# Design review: a minibinder for a DUF2849 protein

The target is a DUF2849 domain-containing protein from Tepidamorphaceae.

Target sequence: MAKKLVAEQMVLTANRLADGRVIYLGADGWTIDLDEARIVRGAEEAEGAEEAGRKAVADRILVEPYLIEVVTVGGGVEPARLREKIRCAGPTTGHSRSAA

Starting binder: QSRREIKIEIKIRLIRLLNKIYRLLEEKVSGDERKLDKFLKIFSDLFKAFFKADDNGDIKKMRKIVEQIEAAIEKLEKVQ

Predicted complex (target, then binder):
Amino acid sequence: MAKKLVAEQMVLTANRLADGRVIYLGADGWTIDLDEARIVRGAEEAEGAEEAGRKAVADRILVEPYLIEVVTVGGGVEPARLREKIRCAGPTTGHSRSAA
Amino acid sequence: QSRREIKIEIKIRLIRLLNKIYRLLEEKVSGDERKLDKFLKIFSDLFKAFFKADDNGDIKKMRKIVEQIEAAIEKLEKVQ
């Protein structure tokens, strides 16, 4: 089990099973657009997001959901850690930067 | 094991390898833009080929591409 992230602002991310794309938990489901992701704060909201992730794994929608730290930049949202910036920029398709 | 279940299992394996790839890219080549771009291209091309094989229902090709990804990971692990 991944270590629980302790950060002011977090989002839940995963890879969509159907096409491998990087996705984030949003208000109405899963989105490829980080700016649409639901920002969670504190342990209760983090657990709720992780539970939504586990349900989505069971429904075979996605694989390996986990929380990442994010920051607000210029009215948008960016991952805080370099690994997640690399992932968000899209080595999985090489083209996800254009469409997300 | 059904064909659908086999494809799902292979996709799960692929995605786990991708998460390992992102960690290694950060650890090994994040300070070297040329190497980072080189590995990103290698993995992007393999990932694209994998999902094309998935669209075609070609399970043998899907497995082969996973093996190619594993070989590329091995090369990335050896970067100093």

All structures and binding effects here are computed, not measured, and may be mistaken.

## Design 1: lysine 11 to methionine, serine 44 to histidine

Modeling suggests that, with these replacements, the binder loses much of its affinity. In the starting design, the first incumbent, Lys11 rests against target Leu17 and Ser44 against target Pro91. The new sequence cannot be placed reliably, so contacts cannot explain the loss.

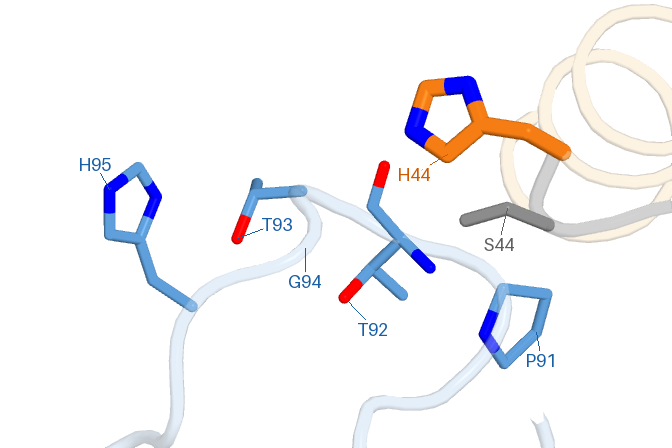
Serine 44 (gray) to histidine (orange), with target Pro91 through His95 (blue). Only one of the repeated predictions is pictured each time, with dashes for its possible hydrogen bonds; the text goes by what most predictions agree on, which may be fewer bonds.

## Design 2: leucine 36 to isoleucine, phenylalanine 51 to histidine

This sequence is predicted to bind more loosely. On the binder's second helix, Phe51 covers target Asp19 and Gly20, whereas the more polar histidine only grazes target Thr93 and His95. Binder position 36 stays peripheral, making the lost aromatic packing the likelier cause.

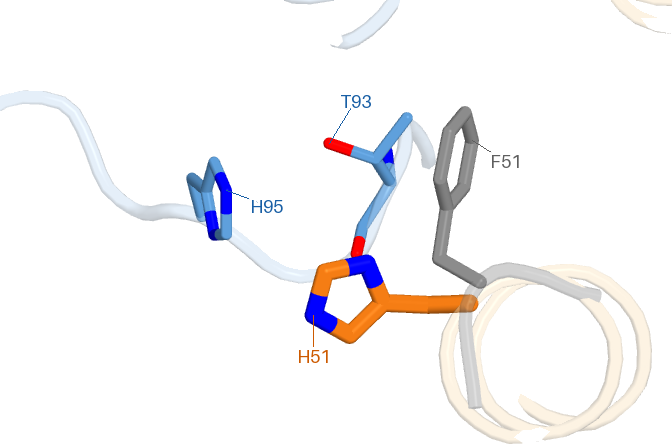
Phenylalanine 51 to histidine, with the old binder overlaid on the new pose beside target Thr93 and His95.

## Design 3: glutamate 5 to asparagine, lysine 11 to alanine

The expected effect on binding: a large impairment. Binder Glu5 has no lasting target contact, while alanine removes most of the side chain that meets target Leu17. No dependable complex emerges, though a second loss involving binder Lys11 suggests that it matters.

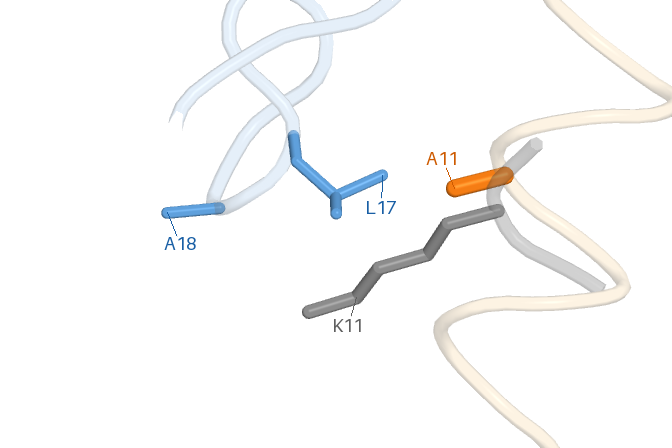
Lysine 11 to alanine, with target Leu17 and Ala18.

## Design 4: tyrosine 22 to proline, phenylalanine 51 to methionine

With this pair, predicted binding gets worse. The incumbent's Tyr22 lies against target Arg83, Arg87, Pro91 and Thr92. Proline removes that ring and may kink the first helix, while methionine removes the ring over target Gly20. The new placement is too uncertain to separate these effects.

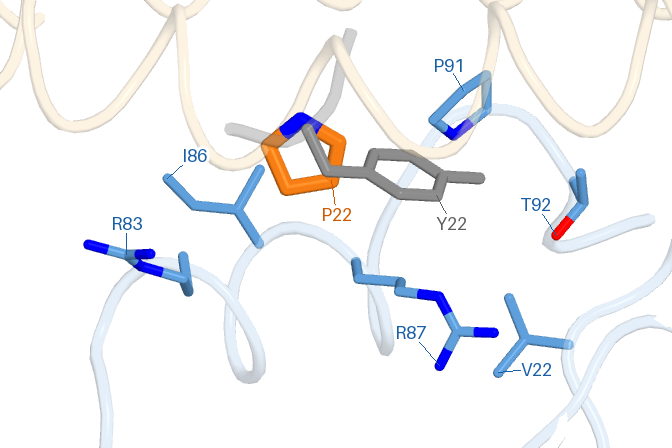
Tyrosine 22 to proline, with target Arg83, Ile86, Arg87, Pro91 and Thr92.

## Design 5: leucine 18 to glutamine, phenylalanine 51 to tryptophan

Modeling suggests that the binder gains affinity. Its Trp51 keeps the contact with target Asp19 and Gly20, where a broader ring plausibly suits the backbone that glycine leaves exposed. Binder Gln18 gives up leucine's packing against target Thr92 and brushes target Asn15 and Gly20. Binder Glu26 also gains a salt bridge to target Arg81. Neither replacement can take sole credit, and both enter the new incumbent.

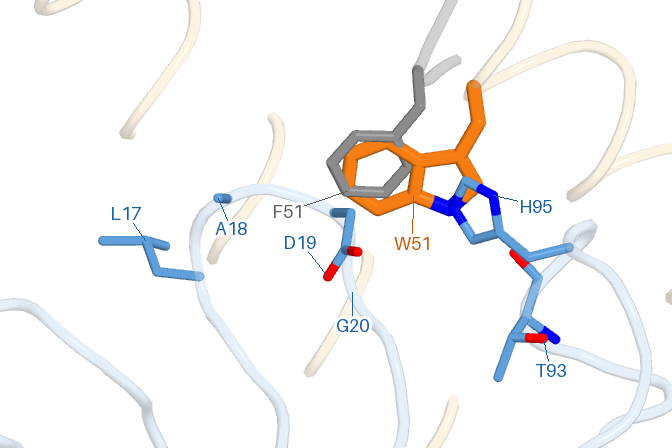
Phenylalanine 51 to tryptophan, with target Leu17 through Gly20, Thr93 and His95.

## Design 6: arginine 16 to glutamate, leucine 36 to tyrosine

The sequence containing these replacements is predicted to bind far more loosely. Binder Arg16 forms a salt bridge with target Glu64, and glutamate puts two negative charges together instead. That repulsion probably outweighs the binder's new Tyr36 packing against target Ile86.

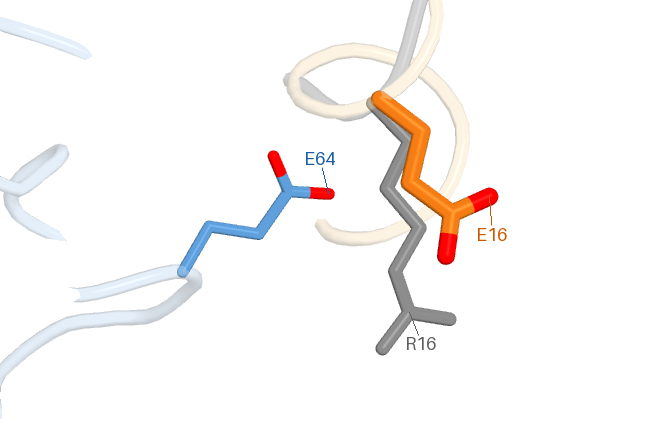
Arginine 16 to glutamate, with target Glu64.

## Design 7: glutamate 26 to alanine, serine 44 to alanine

The computed effect: probably a wash. Binder Ala26 loses the salt bridges to target Arg81 and Arg83 but sits against target Leu82 and Arg83, which may compensate. Binder Ser44 has only glancing contacts with target Pro91 and Gly94 to lose. The incumbent stays.

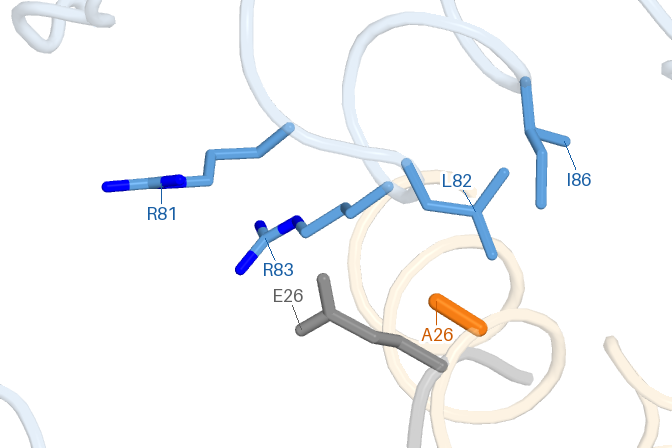
Glutamate 26 to alanine, with target Arg81, Leu82, Arg83 and Ile86.

## Design 8: aspartate 37 to methionine, isoleucine 69 to lysine

Here, predicted binding gets much better. These positions, on the binder's second and third helices, have no persistent target contact before or after. Elsewhere, binder Glu26 gains packing against target Leu82 and binder Leu40 against target Ile86, while binder Arg16 loses its salt bridge. The helices may settle differently, but the contacts do not explain so large a gain. Both replacements join the incumbent.

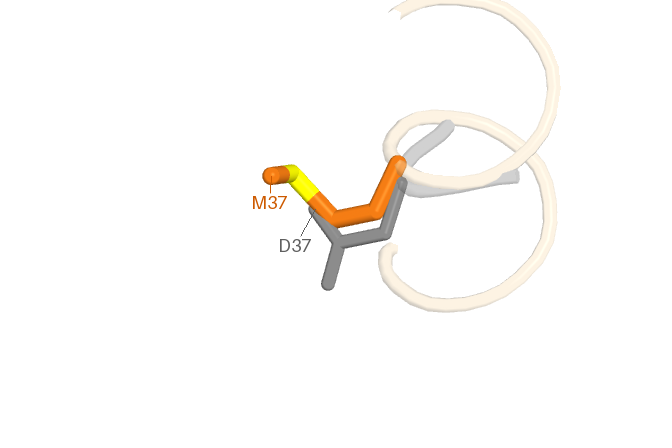
Aspartate 37 to methionine, with no target residue near enough to draw.

## Design 9: tyrosine 22 to serine, serine 30 to tyrosine

Modeling suggests a large loss of affinity. Binder Tyr22 spans target Ile86 and Arg87, but serine reaches only the arginine. Tyr30, in a binder loop, leans on target Leu82, and the binder shifts position. A ring there apparently cannot substitute for the one removed, or is itself disruptive.

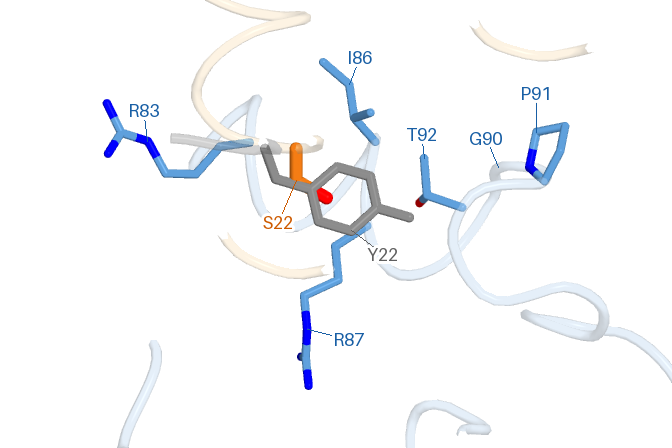
Tyrosine 22 to serine, with target Arg83, Ile86, Arg87 and Gly90 through Thr92.

## Design 10: arginine 16 to lysine, phenylalanine 47 to serine

This sequence is expected to bind more loosely. Binder Lys16 keeps a positive charge beside target Glu64. Binder Ser47 trades the ring's packing against target Gly20 and Pro91 for a hydrogen bond to the target's Thr92 backbone and contact with its Thr93. Either replacement could be responsible.

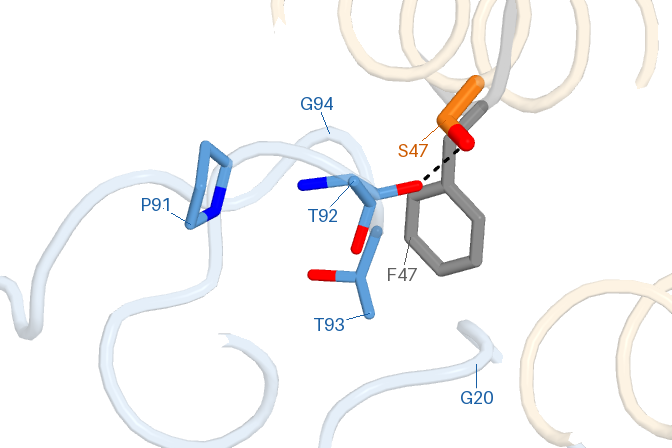
Phenylalanine 47 to serine, with target Gly20 and Pro91 through Gly94.

## Design 11: arginine 16 to leucine, asparagine 19 to tyrosine

The predicted effect: a severe impairment. Binder Asn19 hydrogen-bonds to target Asn15, Glu64 and Arg87. Tyrosine keeps only the first bond and lies against target Glu64 and Tyr66, suggesting that a compact amide, both donor and acceptor, fits this polar site better. Binder Leu16 touches target Glu64 without complementing its charge, which may add to the loss.

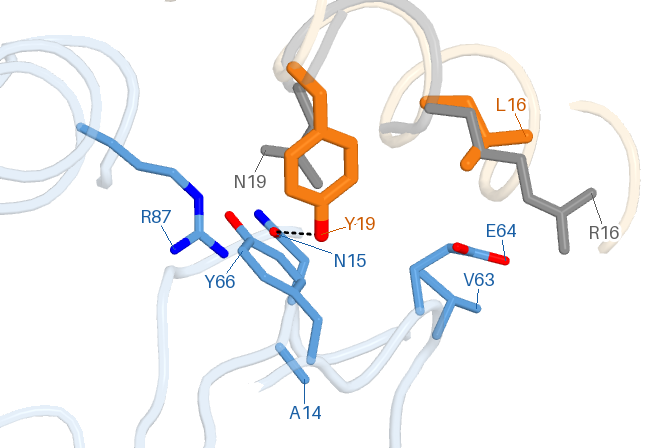
Asparagine 19 to tyrosine and arginine 16 to leucine, with target Asn15, Glu64, Tyr66 and Arg87.

## Design 12: isoleucine 10 to leucine, phenylalanine 47 to serine

With these replacements, modeled binding stays about where it was, and the incumbent is kept. Binder position 10 remains off the interface. Binder Ser47 leaves target Gly20 and Pro91 and hydrogen-bonds to the backbone of the target's terminal Ala100, which also meets binder Leu14, Gln18 and Trp51. Those contacts may offset the missing ring, although chain ends are often mobile.

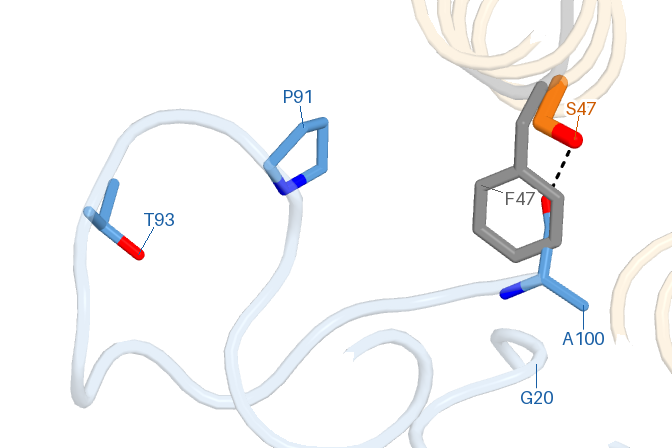
Phenylalanine 47 to serine, with target Gly20, Pro91, Thr93 and Ala100.

## Design 13: lysine 11 to glutamate, aspartate 54 to isoleucine

Modeling suggests that affinity falls sharply. Binder Glu11 still rests against target Leu17, and binder position 54 loses only a faint contact with target Ala18. The contacts explain little, though the charge reversal may matter.

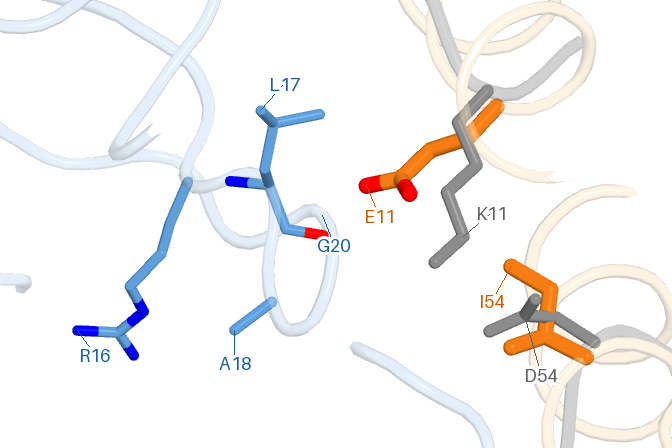
Lysine 11 to glutamate and aspartate 54 to isoleucine, with target Arg16, Leu17, Ala18 and Gly20.

## Design 14: arginine 23 to isoleucine, glutamate 26 to lysine

The sequence carrying this pair is predicted to bind far more loosely. Binder Ile23 removes a positive charge near target Arg83, but binder Lys26 introduces another. It also forfeits glutamate's salt bridges to target Arg81 and Arg83 and its hydrogen bonds to the target backbone at Leu82 and Arg83. Lysine is probably a poor match for this basic patch.

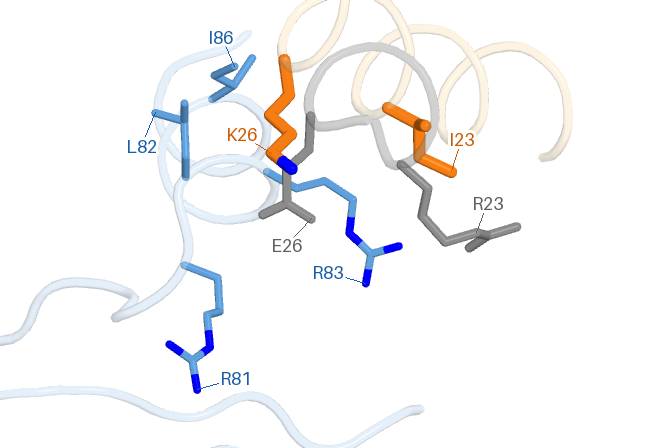
Glutamate 26 to lysine and arginine 23 to isoleucine, with target Arg81, Leu82, Arg83 and Ile86.

## Design 15: arginine 16 to lysine, glutamate 26 to histidine

The expected effect on binding: an impairment. Binder Lys16 now touches target Val63. Binder His26 stays against target Leu82 and Arg83 but makes none of glutamate's salt bridges or hydrogen bonds. Since alanine is tolerated in Design 7, the cost may come from bulk without those bonds, or from the lysine.

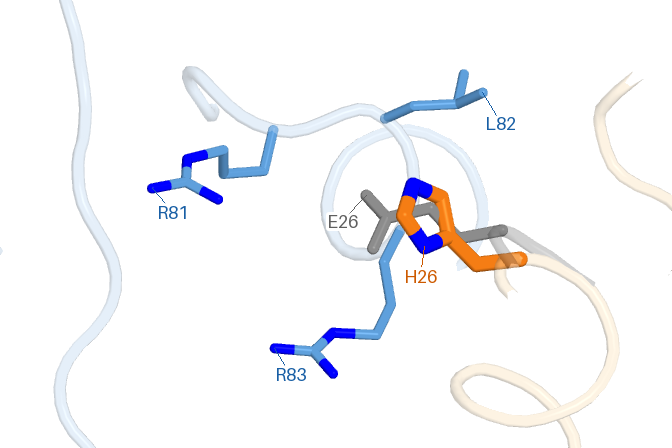
Glutamate 26 to histidine, with target Arg81, Leu82 and Arg83.

## Design 16: asparagine 19 to aspartate, glutamate 26 to glutamine

When it comes to this pair, predicted binding gets much worse. There is no trustworthy complex to inspect. Both replacements roughly preserve shape, so charge is the likely issue: binder Asp19 would face the acidic target Glu64, and binder Gln26 cannot form salt bridges with the target's arginines.

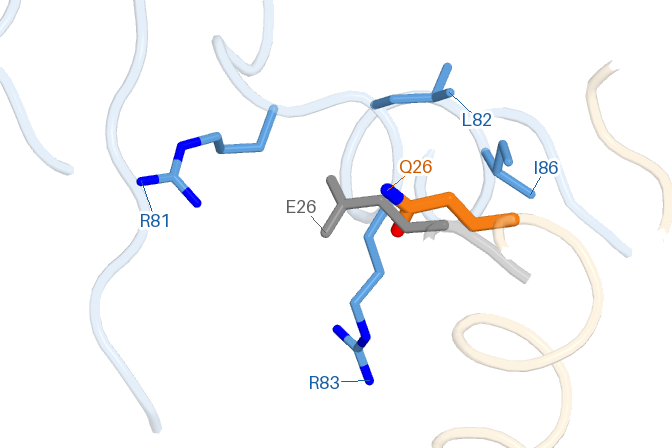
Glutamate 26 to glutamine, with target Arg81, Leu82, Arg83 and Ile86.

## Design 17: isoleucine 15 to serine, tryptophan 51 to phenylalanine

Modeling suggests that the binder loses a great deal of affinity. Its Ser15 adds a hydrogen bond to target Asn15 but gives up isoleucine's hydrophobic contact with target Val63. Binder Phe51 still covers target Asp19 and Gly20 but lacks tryptophan's packing against target Thr93. Reduced packing at either site could explain the drop.

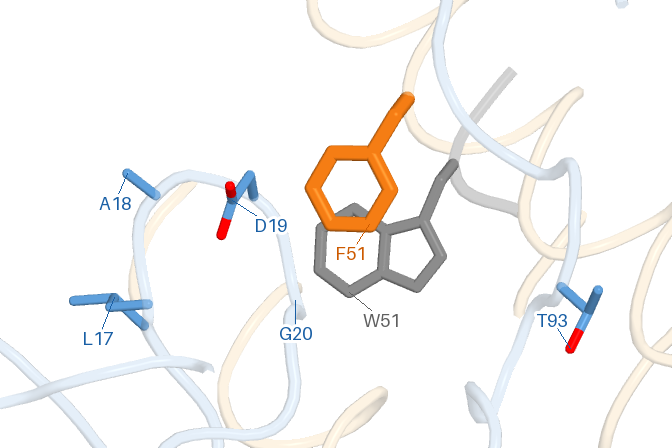
Tryptophan 51 to phenylalanine, with target Leu17 through Gly20 and Thr93.

## The selected design and what the target wants

Design 8 is the best overall, with far better predicted binding than the start. It carries leucine 18 to glutamine, aspartate 37 to methionine, phenylalanine 51 to tryptophan and isoleucine 69 to lysine.

Final binder: QSRREIKIEIKIRLIRLQNKIYRLLEEKVSGDERKLMKFLKIFSDLFKAFWKADDNGDIKKMRKIVEQKEAAIEKLEKVQ

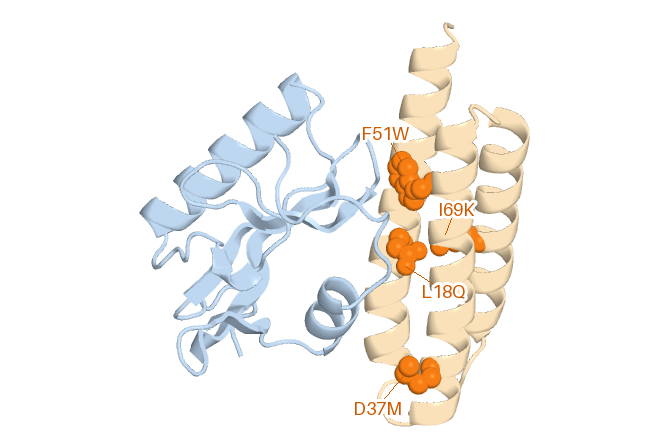
The final complex, with the target pale blue, the binder pale orange and side chains that differ from the start as orange spheres.

Every design changes two residues, so preferences at single positions are inferences. On the binder's first helix, the predictions favor hydrophobic Ile15 against target Val63, a small neutral amide at 19 linking target Asn15, Glu64 and Arg87, and aromatic Tyr22 over target Ile86 and Arg87. Binder Glu26 suits target Arg81 and Arg83, although alanine is tolerated in an earlier incumbent. Binder Lys11 and Arg16, near target Leu17 and Glu64 respectively, are worth keeping, since every design replacing either fares worse.

On the second helix, the predictions favor a broad aromatic ring at 51 over target Asp19, Gly20 and Thr93, introduced together with Gln18 on the first. Binder Leu36 and Leu40 supply hydrophobic contact with target Ile86, while binder Phe47 appears replaceable in at least one setting. Binder Met37 and Lys69 are favored as a pair despite lying off the interface.

The predictions argue against acidic residues at binder positions 11, 16 and 19, a bulky ring at 19, serine at 15 or 22, proline at 22, histidine at 51, and lysine, histidine or glutamine at 26.